# Antibody recognition of a Pasteurella STAS-like domain-containing protein

The target was a STAS-like domain-containing protein from Pasteurella.

Target sequence: METVKILEILGDSPMARSQAKTIAKILPHQGNIQVDFKDVQIVGQGFADQLFRVFKNEHPNVNLIPINMSEDVEFMVRHVGGI

Starting antibody Fv, with heavy (H:) and light (L:) chains each numbered sequentially: VH: QVQLVQSGAEVKKPGSSVKVSCKASGGSFNYFIIGWVRQAPGQGLEWVGSVIAKADLTNYARKFQGRVTITADKSSNIAYMELTSLRFEDTAVYYCARVGKVVLKPDSDEYYSAMYVWGQGTTVTVSS VL: QSALTQPPSASGSPGQSVTISCTGTYNDSVYINYISWYQQHAGKVPKLMIFEVSKRASGVPDRFSGSKSGNTASLTVSGLQAEDEADYYCSSRDKKEATYVFGGGTKLTVL

Folding the sequences together gives this model.
Amino acid sequence: METVKILEILGDSPMARSQAKTIAKILPHQGNIQVDFKDVQIVGQGFADQLFRVFKNEHPNVNLIPINMSEDVEFMVRHVGGI
Amino acid sequence: QVQLVQSGAEVKKPGSSVKVSCKASGGSFNYFIIGWVRQAPGQGLEWVGSVIAKADLTNYARKFQGRVTITADKSSNIAYMELTSLRFEDTAVYYCARVGKVVLKPDSDEYYSAMYVWGQGTTVTVSS
Amino acid sequence: QSALTQPPSASGSPGQSVTISCTGTYNDSVYINYISWYQQHAGKVPKLMIFEVSKRASGVPDRFSGSKSGNTASLTVSGLQAEDEADYYCSSRDKKEATYVFGGGTKLTVL
Repeated sequence: METVKILEILGDSPMARSQAKTIAKILPHQGNIQVDFKDVQIVGQGFADQLFRVFKNEHPNVNLIPINMSEDVEFMVRHVGGI
Repeated sequence: QVQLVQSGAEVKKPGSSVKVSCKASGGSFNYFIIGWVRQAPGQGLEWVGSVIAKADLTNYARKFQGRVTITADKSSNIAYMELTSLRFEDTAVYYCARVGKVVLKPDSDEYYSAMYVWGQGTTVTVSS
Repeated sequence: QSALTQPPSASGSPGQSVTISCTGTYNDSVYINYISWYQQHAGKVPKLMIFEVSKRASGVPDRFSGSKSGNTASLTVSGLQAEDEADYYCSSRDKKEATYVFGGGTKLTVL
């Protein structure tokens, strides 16, 4: 199972949809992919929506599995219906 | 087995620009963070910036913002660092390094958040 | 001034242990959990020794170890040998800018 580490690419507070689109350029477009939020403090609603709803709808053969979420990150990912 | 080979030494005048290249062998640059680190004579290591070719994403240390441009040619596996408006204090050895892969496989031996492969360095001398 | 502070020098006799510290200078500016350590012999390129505080890079002897306590990471070199004489740098991620910082370096002398 491949893993993408958000902190290394975007830092601790990705907020914008454009940052989620940057991650989408890197992601495999099929299979189970872990999205590692270790040490990410917070994410924006736009970021979470673009990555966990919009990207998933565009690529139905991908399954993004968020891991190591803070309470604030998990709240936002659940808020946009990502898990 | 993985190697980074850099371009040769440069002598430049103040106010000019330099562009250093870094070619990778043994794998694609596209999914790696390629970083640039410099070391002035008798001084410590200093981070300049990085690029992720697949994402077209660059990050620059604040000190170099506005004077540095880091690029990558995905097809040739060559990264470039260009530093403009050169000053005497820009005299240094400039290293490229692979910081890590942004997509990791479970059995990968790639190190995360560390500079584990270094180029040989490129000496840039700013002299009048 | 760097966000990571190291002593400028350290020394020990052959067979002894030496510990080099690396302390976050600006509160909450760097991730101590991502500290890496680099060895640089005079005139050579840096070599990764330790990453993620305590993990040894491939081929690094187990007499090199890393640890952390609070806002300080430490590199310990046990069973000190003459070839351990080098400059040692710590490095970590900046929390805000997705960039790296280096400590000022420590010159280790074997007496």

The structures were computed rather than measured, so every effect on binding is a prediction.

## L:Tyr100Phe

L:Tyr100Phe decreased predicted affinity relative to the starting design. The CDR-L3 tyrosine had hydrogen-bonded to target Glu8, in a helix. Phenylalanine kept the ring but lacked the hydroxyl, and the variant could not be placed reliably, suggesting that this bond mattered.

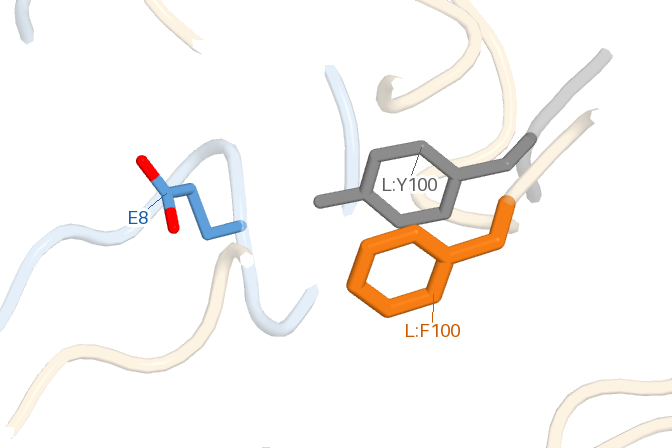
L:Tyr100Phe beside target Glu8, with the old side chain gray, the new one orange and the target blue. Dashes in these pictures mark polar contacts in a single prediction; the discussion ignores those that don't recur across predictions.

## L:Arg93His

With L:Arg93His, predicted affinity decreased sharply. The CDR-L3 arginine had lain against target Leu7 and Glu8, bonding to the former's backbone and forming a salt bridge with the latter. Histidine, shorter and mostly neutral, probably could not do the same, although the variant's binding geometry was uncertain.

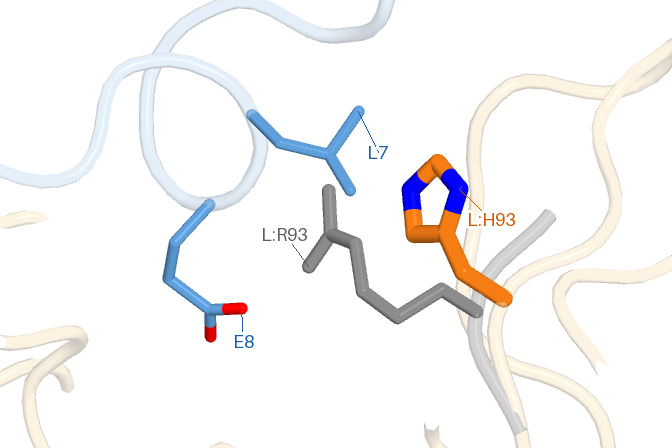
L:Arg93His overlaid on the earlier pose, with target Leu7 and Glu8.

## H:Leu104Ile + L:Tyr31Arg

H:Leu104Ile + L:Tyr31Arg left predicted affinity essentially unchanged, and the starting design remained the current lead. In CDR-H3, isoleucine preserved the backbone hydrogen bond to target Thr3 but lost contact with Lys5. In CDR-L1, arginine gave up the tyrosine's contacts with target Leu7, Asp12 and Asp39. A new backbone bond between L:Lys95 and target Asp12 may have compensated.

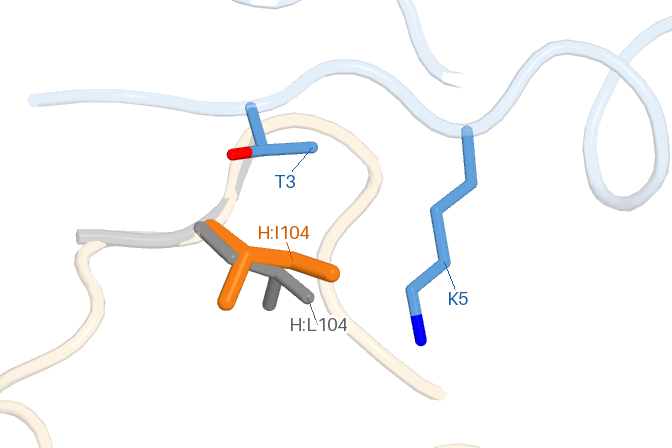
H:Leu104Ile with target Thr3 and Lys5.

## L:Tyr34Arg + L:Arg93Ser

A large decrease in predicted affinity followed L:Tyr34Arg + L:Arg93Ser. The CDR-L1 tyrosine had touched target Leu7 and hydrogen-bonded to Asp39, while serine could not replace the salt bridge from L:Arg93 to target Glu8. No dependable complex emerged, and either change could have been responsible.

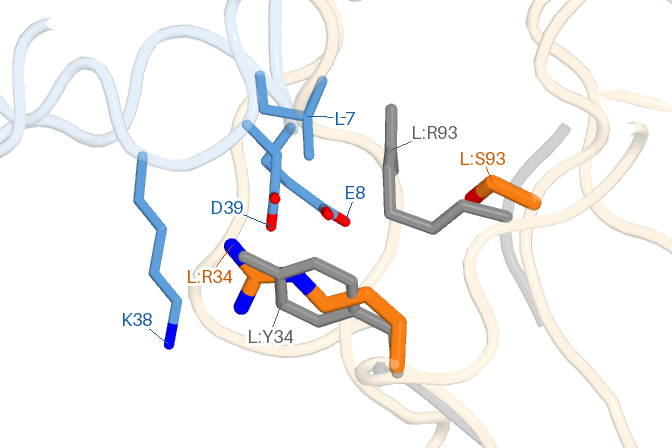
L:Tyr34Arg + L:Arg93Ser overlaid on the earlier pose, with target Leu7, Glu8, Lys38 and Asp39.

## H:Phe32His + L:Ile32Arg

H:Phe32His + L:Ile32Arg increased predicted affinity and became the current lead. Neither position, in CDR-H1 and CDR-L1 respectively, touched the target consistently before or after, and H:Tyr112 lost its packing against target Glu8. The contacts did not explain the gain.

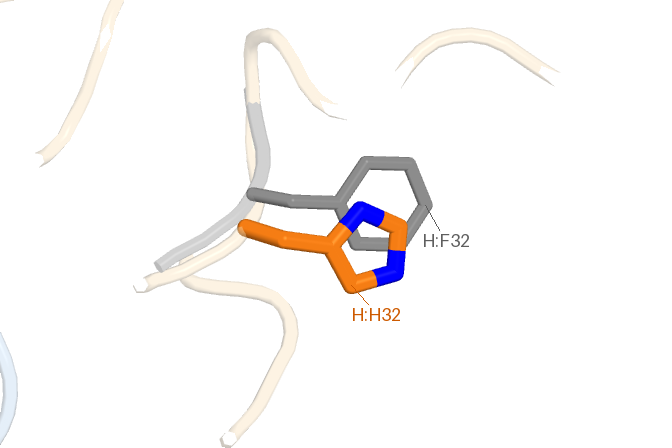
H:Phe32His, with no target residue near enough to show.

## L:Tyr31Phe

Predicted affinity increased with L:Tyr31Phe, which was carried forward. The tyrosine had rested against target Leu7 and Asp12 and hydrogen-bonded to the latter, whereas phenylalanine made no persistent contact. L:Lys95 gained packing against target Asp12, while L:Arg93 lost a bond to the target Glu8 backbone. The hydroxyl appeared dispensable, but the source of the benefit was unclear.

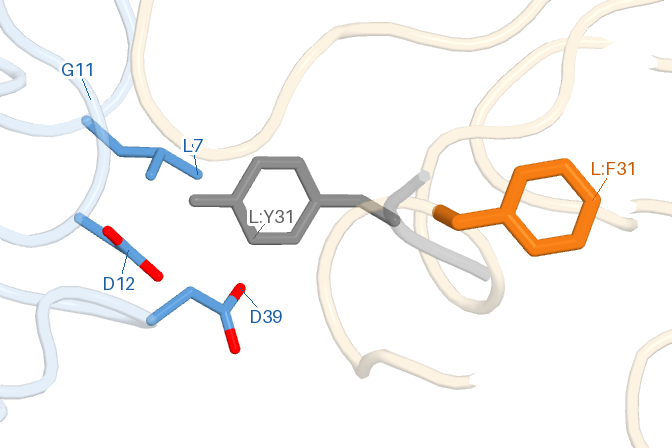
L:Tyr31Phe with target Leu7, Gly11, Asp12 and Asp39.

## H:Ser113Asp

H:Ser113Asp greatly decreased predicted affinity. This CDR-H3 serine had hydrogen-bonded to target Glu8 through both backbone and side chain. The variant had no trustworthy pose, but a larger, negative residue would plausibly crowd and repel that glutamate.

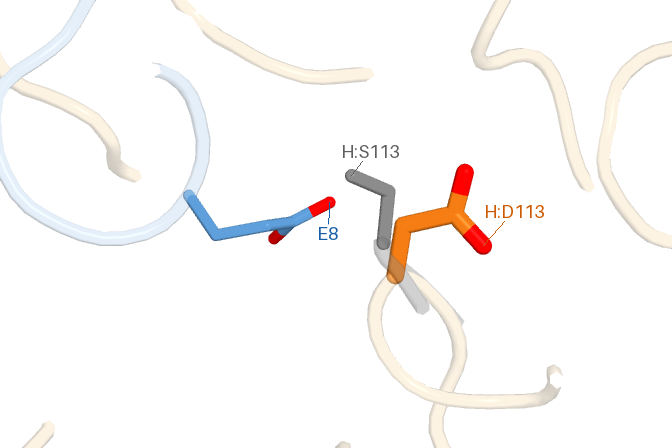
H:Ser113Asp with target Glu8.

## H:Leu57Gln + H:Leu104Phe

Combining H:Leu57Gln + H:Leu104Phe decreased predicted affinity steeply. The CDR-H2 leucine had touched target Ile9 and Thr22, but glutamine reached only Thr22. H:Phe104 retained the contacts with target Thr3 and Lys5, while others disappeared, including that of H:Lys54 with target Ile26. Poorer hydrophobic coverage of the helices was a possible cause, though neither change was tested alone.

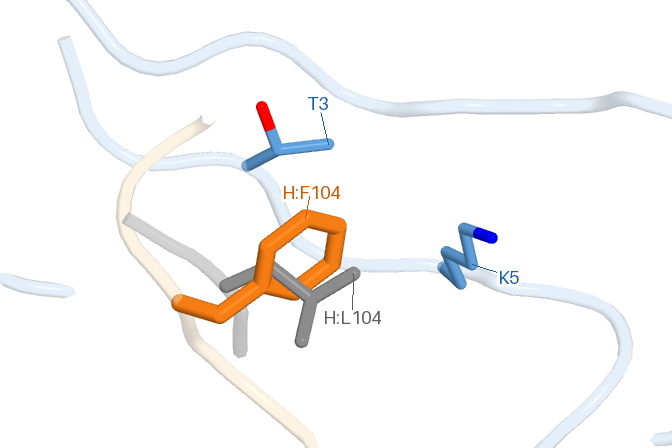
H:Leu104Phe with target Thr3 and Lys5.

## H:Leu104Ile + H:Tyr112Glu

Predicted affinity decreased with H:Leu104Ile + H:Tyr112Glu. Isoleucine maintained the leucine's contacts. The CDR-H3 tyrosine had only grazed target Lys5 and Glu8; glutamate formed a salt bridge with Lys5 but brought negative charge close to Glu8. Repulsion may have outweighed the new attraction.

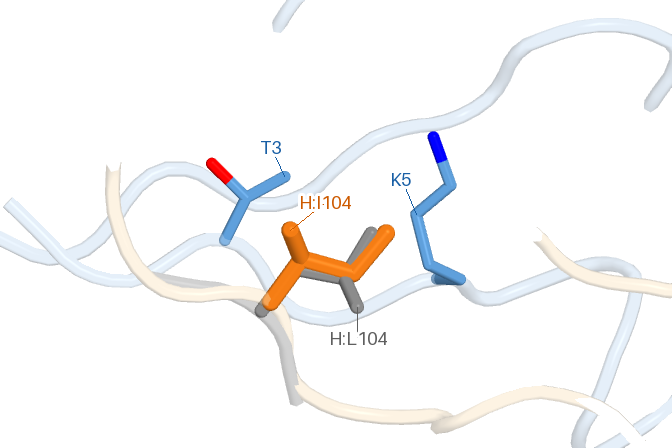
H:Leu104Ile beside target Thr3 and Lys5.

## H:Ser113Arg

H:Ser113Arg produced a large decrease in predicted affinity. Arginine exchanged the serine's hydrogen bonds to target Glu8 for packing and a salt bridge, but also approached the positive target Lys5. Since both charges fared badly here, the position seemed to prefer a small, neutral residue.

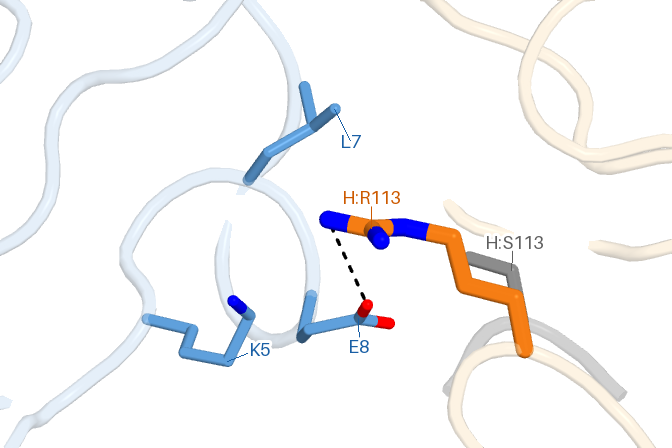
H:Ser113Arg with target Lys5, Leu7 and Glu8.

## H:Asp107Glu + L:Ala98Pro

With H:Asp107Glu + L:Ala98Pro, predicted affinity increased, and both changes entered the current lead. The CDR-H3 residue had no lasting target contact in either form. In CDR-L3, alanine had merely brushed target Glu8, whereas proline settled against Ile9 and Leu10. L:Arg93 gained a bond to the target Leu10 backbone, although H:Val102 lost its backbone bond to target Lys5. The added nonpolar contact may have helped, but its effect was not isolated.

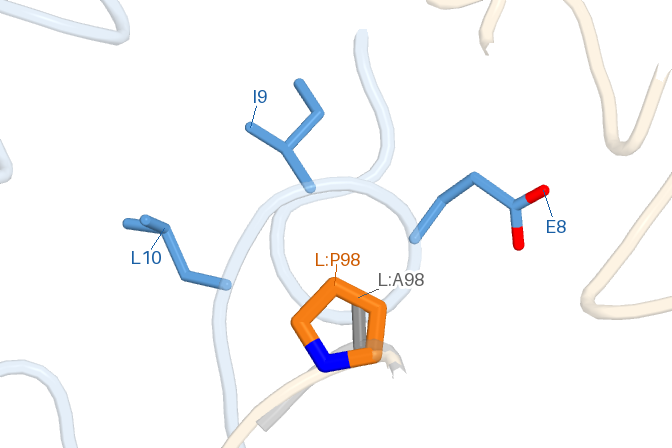
L:Ala98Pro with target Glu8, Ile9 and Leu10.

## H:Tyr112Asp

H:Tyr112Asp decreased predicted affinity substantially. Aspartate kept the tyrosine's contact with target Lys5 and added a salt bridge, but sat near Glu8. L:Arg93 and L:Pro98 also lost their contacts with target Leu10. As with glutamate, pairing with the lysine apparently could not offset a neighboring like charge and the loss of the ring.

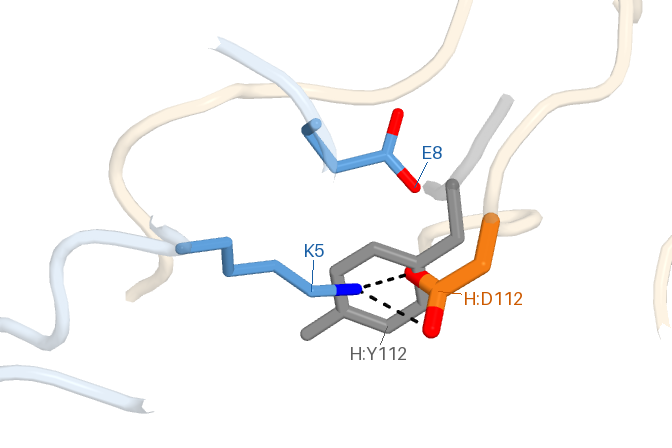
H:Tyr112Asp with target Lys5 and Glu8.

## H:Tyr112Asp + L:Tyr34Glu

For H:Tyr112Asp + L:Tyr34Glu, the decrease in predicted affinity was large. Aspartate no longer held target Lys5. Glutamate surrendered the light-chain tyrosine's contacts with target Leu7 and Asp39 and lay near Glu8, which also lost contacts with H:Ile33 and the H:Ser113 backbone. This acidic region seemed poorly suited to more carboxylates.

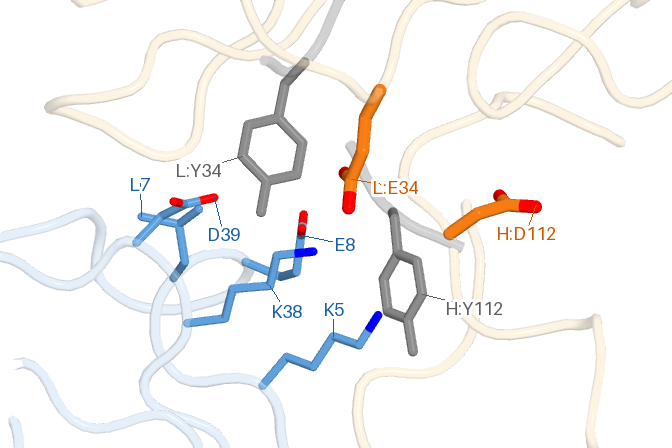
H:Tyr112Asp + L:Tyr34Glu with target Lys5, Leu7, Glu8, Lys38 and Asp39.

## H:Val102Pro + H:Ser113Gly

H:Val102Pro + H:Ser113Gly increased predicted affinity and became the current lead. Both CDR-H3 positions lost contacts: proline only skimmed target Glu8, where valine had covered Ile9 and Ile26, and glycine abandoned the serine's bonds to Glu8.

H:Val103 took over target Ile9 and Ile26, and H:Asp56 gained a salt bridge with target Lys25. The loop also shed earlier contacts with target Met1, Glu2 and Thr3. Proline restricts a backbone and glycine frees it, so together they may have favored a better-fitting loop shape.

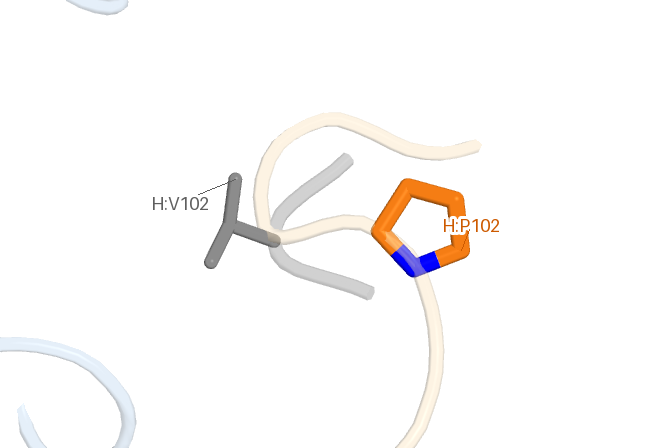
H:Val102Pro with the old binder overlaid on the new pose and no target residue near enough to show.

## H:Tyr112Leu + L:Arg93Gly

Predicted affinity decreased sharply with H:Tyr112Leu + L:Arg93Gly. By now the tyrosine lay against target Leu7 and Glu8 and bonded to the Leu7 backbone; leucine preserved only the packing. Glycine lost all the arginine's contacts, including bonds to the backbone of target Leu7 and Leu10. Removing these donors probably hurt, though the share of each was unknown.

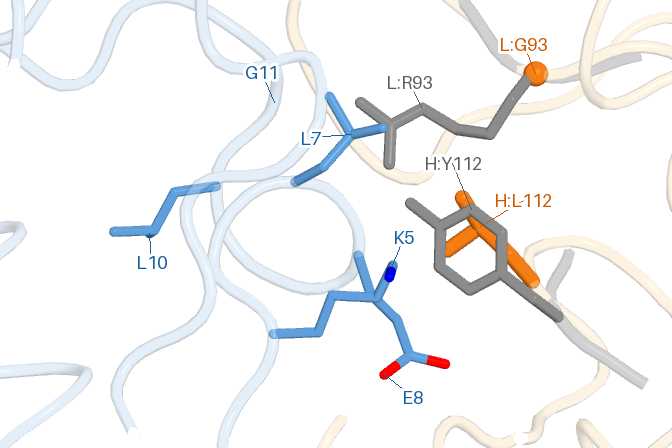
H:Tyr112Leu + L:Arg93Gly with target Lys5, Leu7, Glu8, Leu10 and Gly11.

## L:Pro98Gln

L:Pro98Gln greatly decreased predicted affinity. Glutamine still touched target Leu10 and bonded to its backbone, but lost Ile9. L:Arg93 meanwhile traded its packing against target Leu7 and its bond to Leu10 for contacts with Glu8. The new hydrogen bonds were apparently a poor substitute for proline's compact nonpolar fit.

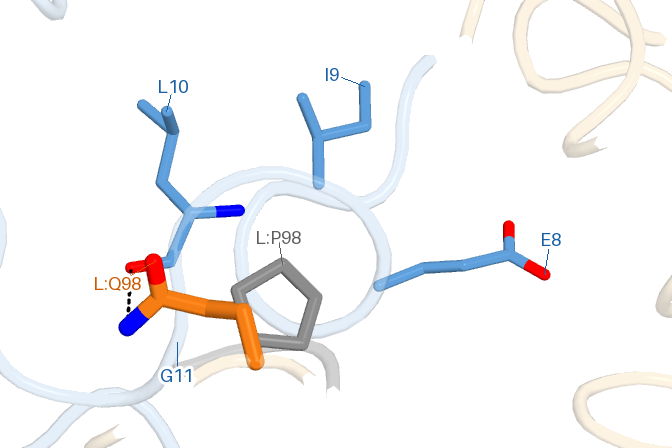
L:Pro98Gln with target Glu8, Ile9, Leu10 and Gly11.

## H:Ala55Asp + L:Pro98Val

A steep decrease in predicted affinity accompanied H:Ala55Asp + L:Pro98Val. The CDR-H2 alanine had contacted target Ile26, and the proline target Ile9 and Leu10. Charge against a hydrophobic surface or lost loop rigidity could have been costly, but the modeled complex was too uncertain to tell.

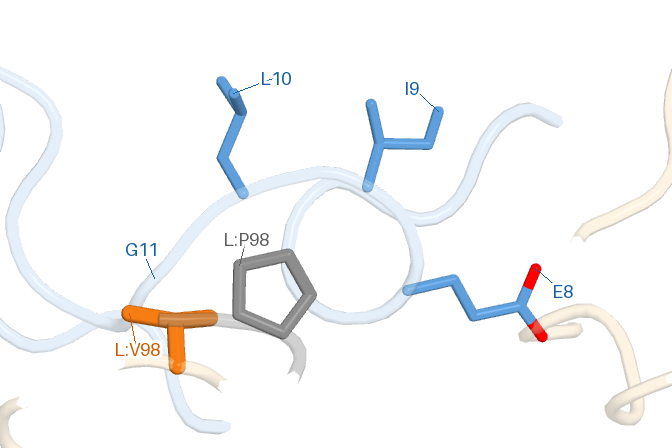
L:Pro98Val overlaid on the earlier pose, with target Glu8, Ile9, Leu10 and Gly11.

## H:Leu104Tyr + L:Phe31Met

H:Leu104Tyr + L:Phe31Met decreased predicted affinity by a wide margin. In the current lead, the leucine met target Glu2 and Pro28, and the phenylalanine met target Leu7. A bulkier tyrosine or a more flexible methionine might have fitted less well, but without a reliable pose the cause remained open.

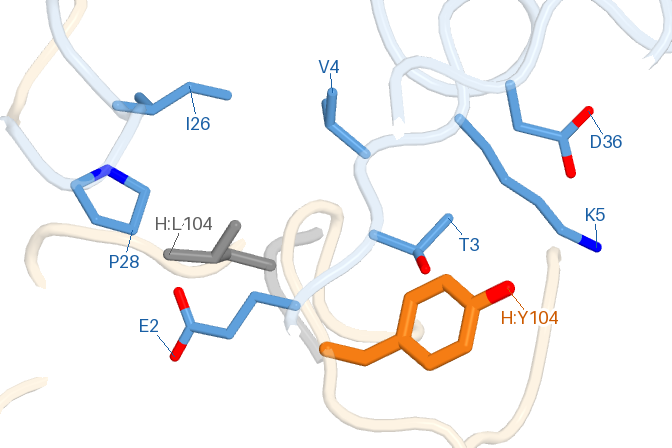
H:Leu104Tyr with target Glu2, Thr3, Val4, Lys5, Ile26, Pro28 and Asp36.

## The resulting design and the target's preferences

The best design combined H:Phe32His + H:Val102Pro + H:Asp107Glu + H:Ser113Gly + L:Tyr31Phe + L:Ile32Arg + L:Ala98Pro. Its predicted affinity was far above that of the start, and its interface was modeled with confidence.

Final sequence: VH: QVQLVQSGAEVKKPGSSVKVSCKASGGSFNYHIIGWVRQAPGQGLEWVGSVIAKADLTNYARKFQGRVTITADKSSNIAYMELTSLRFEDTAVYYCARVGKPVLKPESDEYYGAMYVWGQGTTVTVSS VL: QSALTQPPSASGSPGQSVTISCTGTYNDSVFRNYISWYQQHAGKVPKLMIFEVSKRASGVPDRFSGSKSGNTASLTVSGLQAEDEADYYCSSRDKKEPTYVFGGGTKLTVL

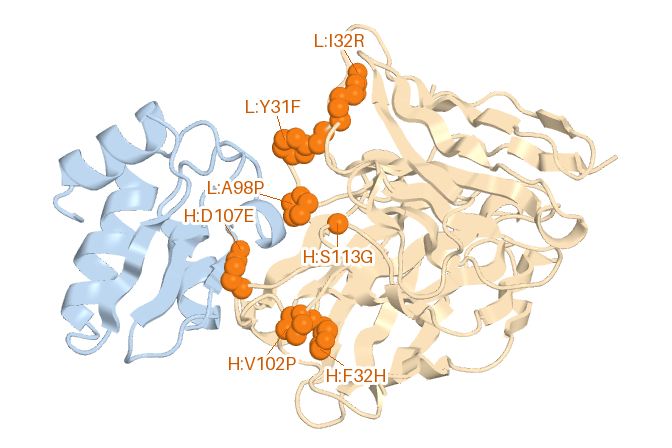
The whole final complex, with the target pale blue, the binder pale orange and the changed side chains as orange spheres.

The predictions favored nonpolar coverage of target Ile9, Leu10 and Ile26, supplied by H:Tyr31, H:Ile52, H:Ala55, H:Leu57, H:Val103 and L:Pro98. Around target Leu7, they favored side chains that both packed and donated hydrogen bonds: L:Arg93 and H:Tyr112 to the target backbone, and L:Tyr34 to target Asp39. Salt bridges joined H:Lys105 to target Glu8 and H:Asp56 to target Lys25, while L:Lys95 held target Asp12. In CDR-H3, H:Pro102 and H:Gly113 were favored as a pair, probably for loop shape.

The predictions disfavored variants that replaced L:Arg93, L:Tyr34 or L:Pro98, removed the L:Tyr100 hydroxyl, or put an acid at H:112 or either charge at H:113. Aromatic residues at H:104 and polar ones at H:55 or H:57 also fared poorly, though these were tested only alongside other changes. Near the oppositely charged target Lys5 and Glu8, a new salt bridge to one tended to bring a like charge close to the other, and did not by itself increase predicted affinity.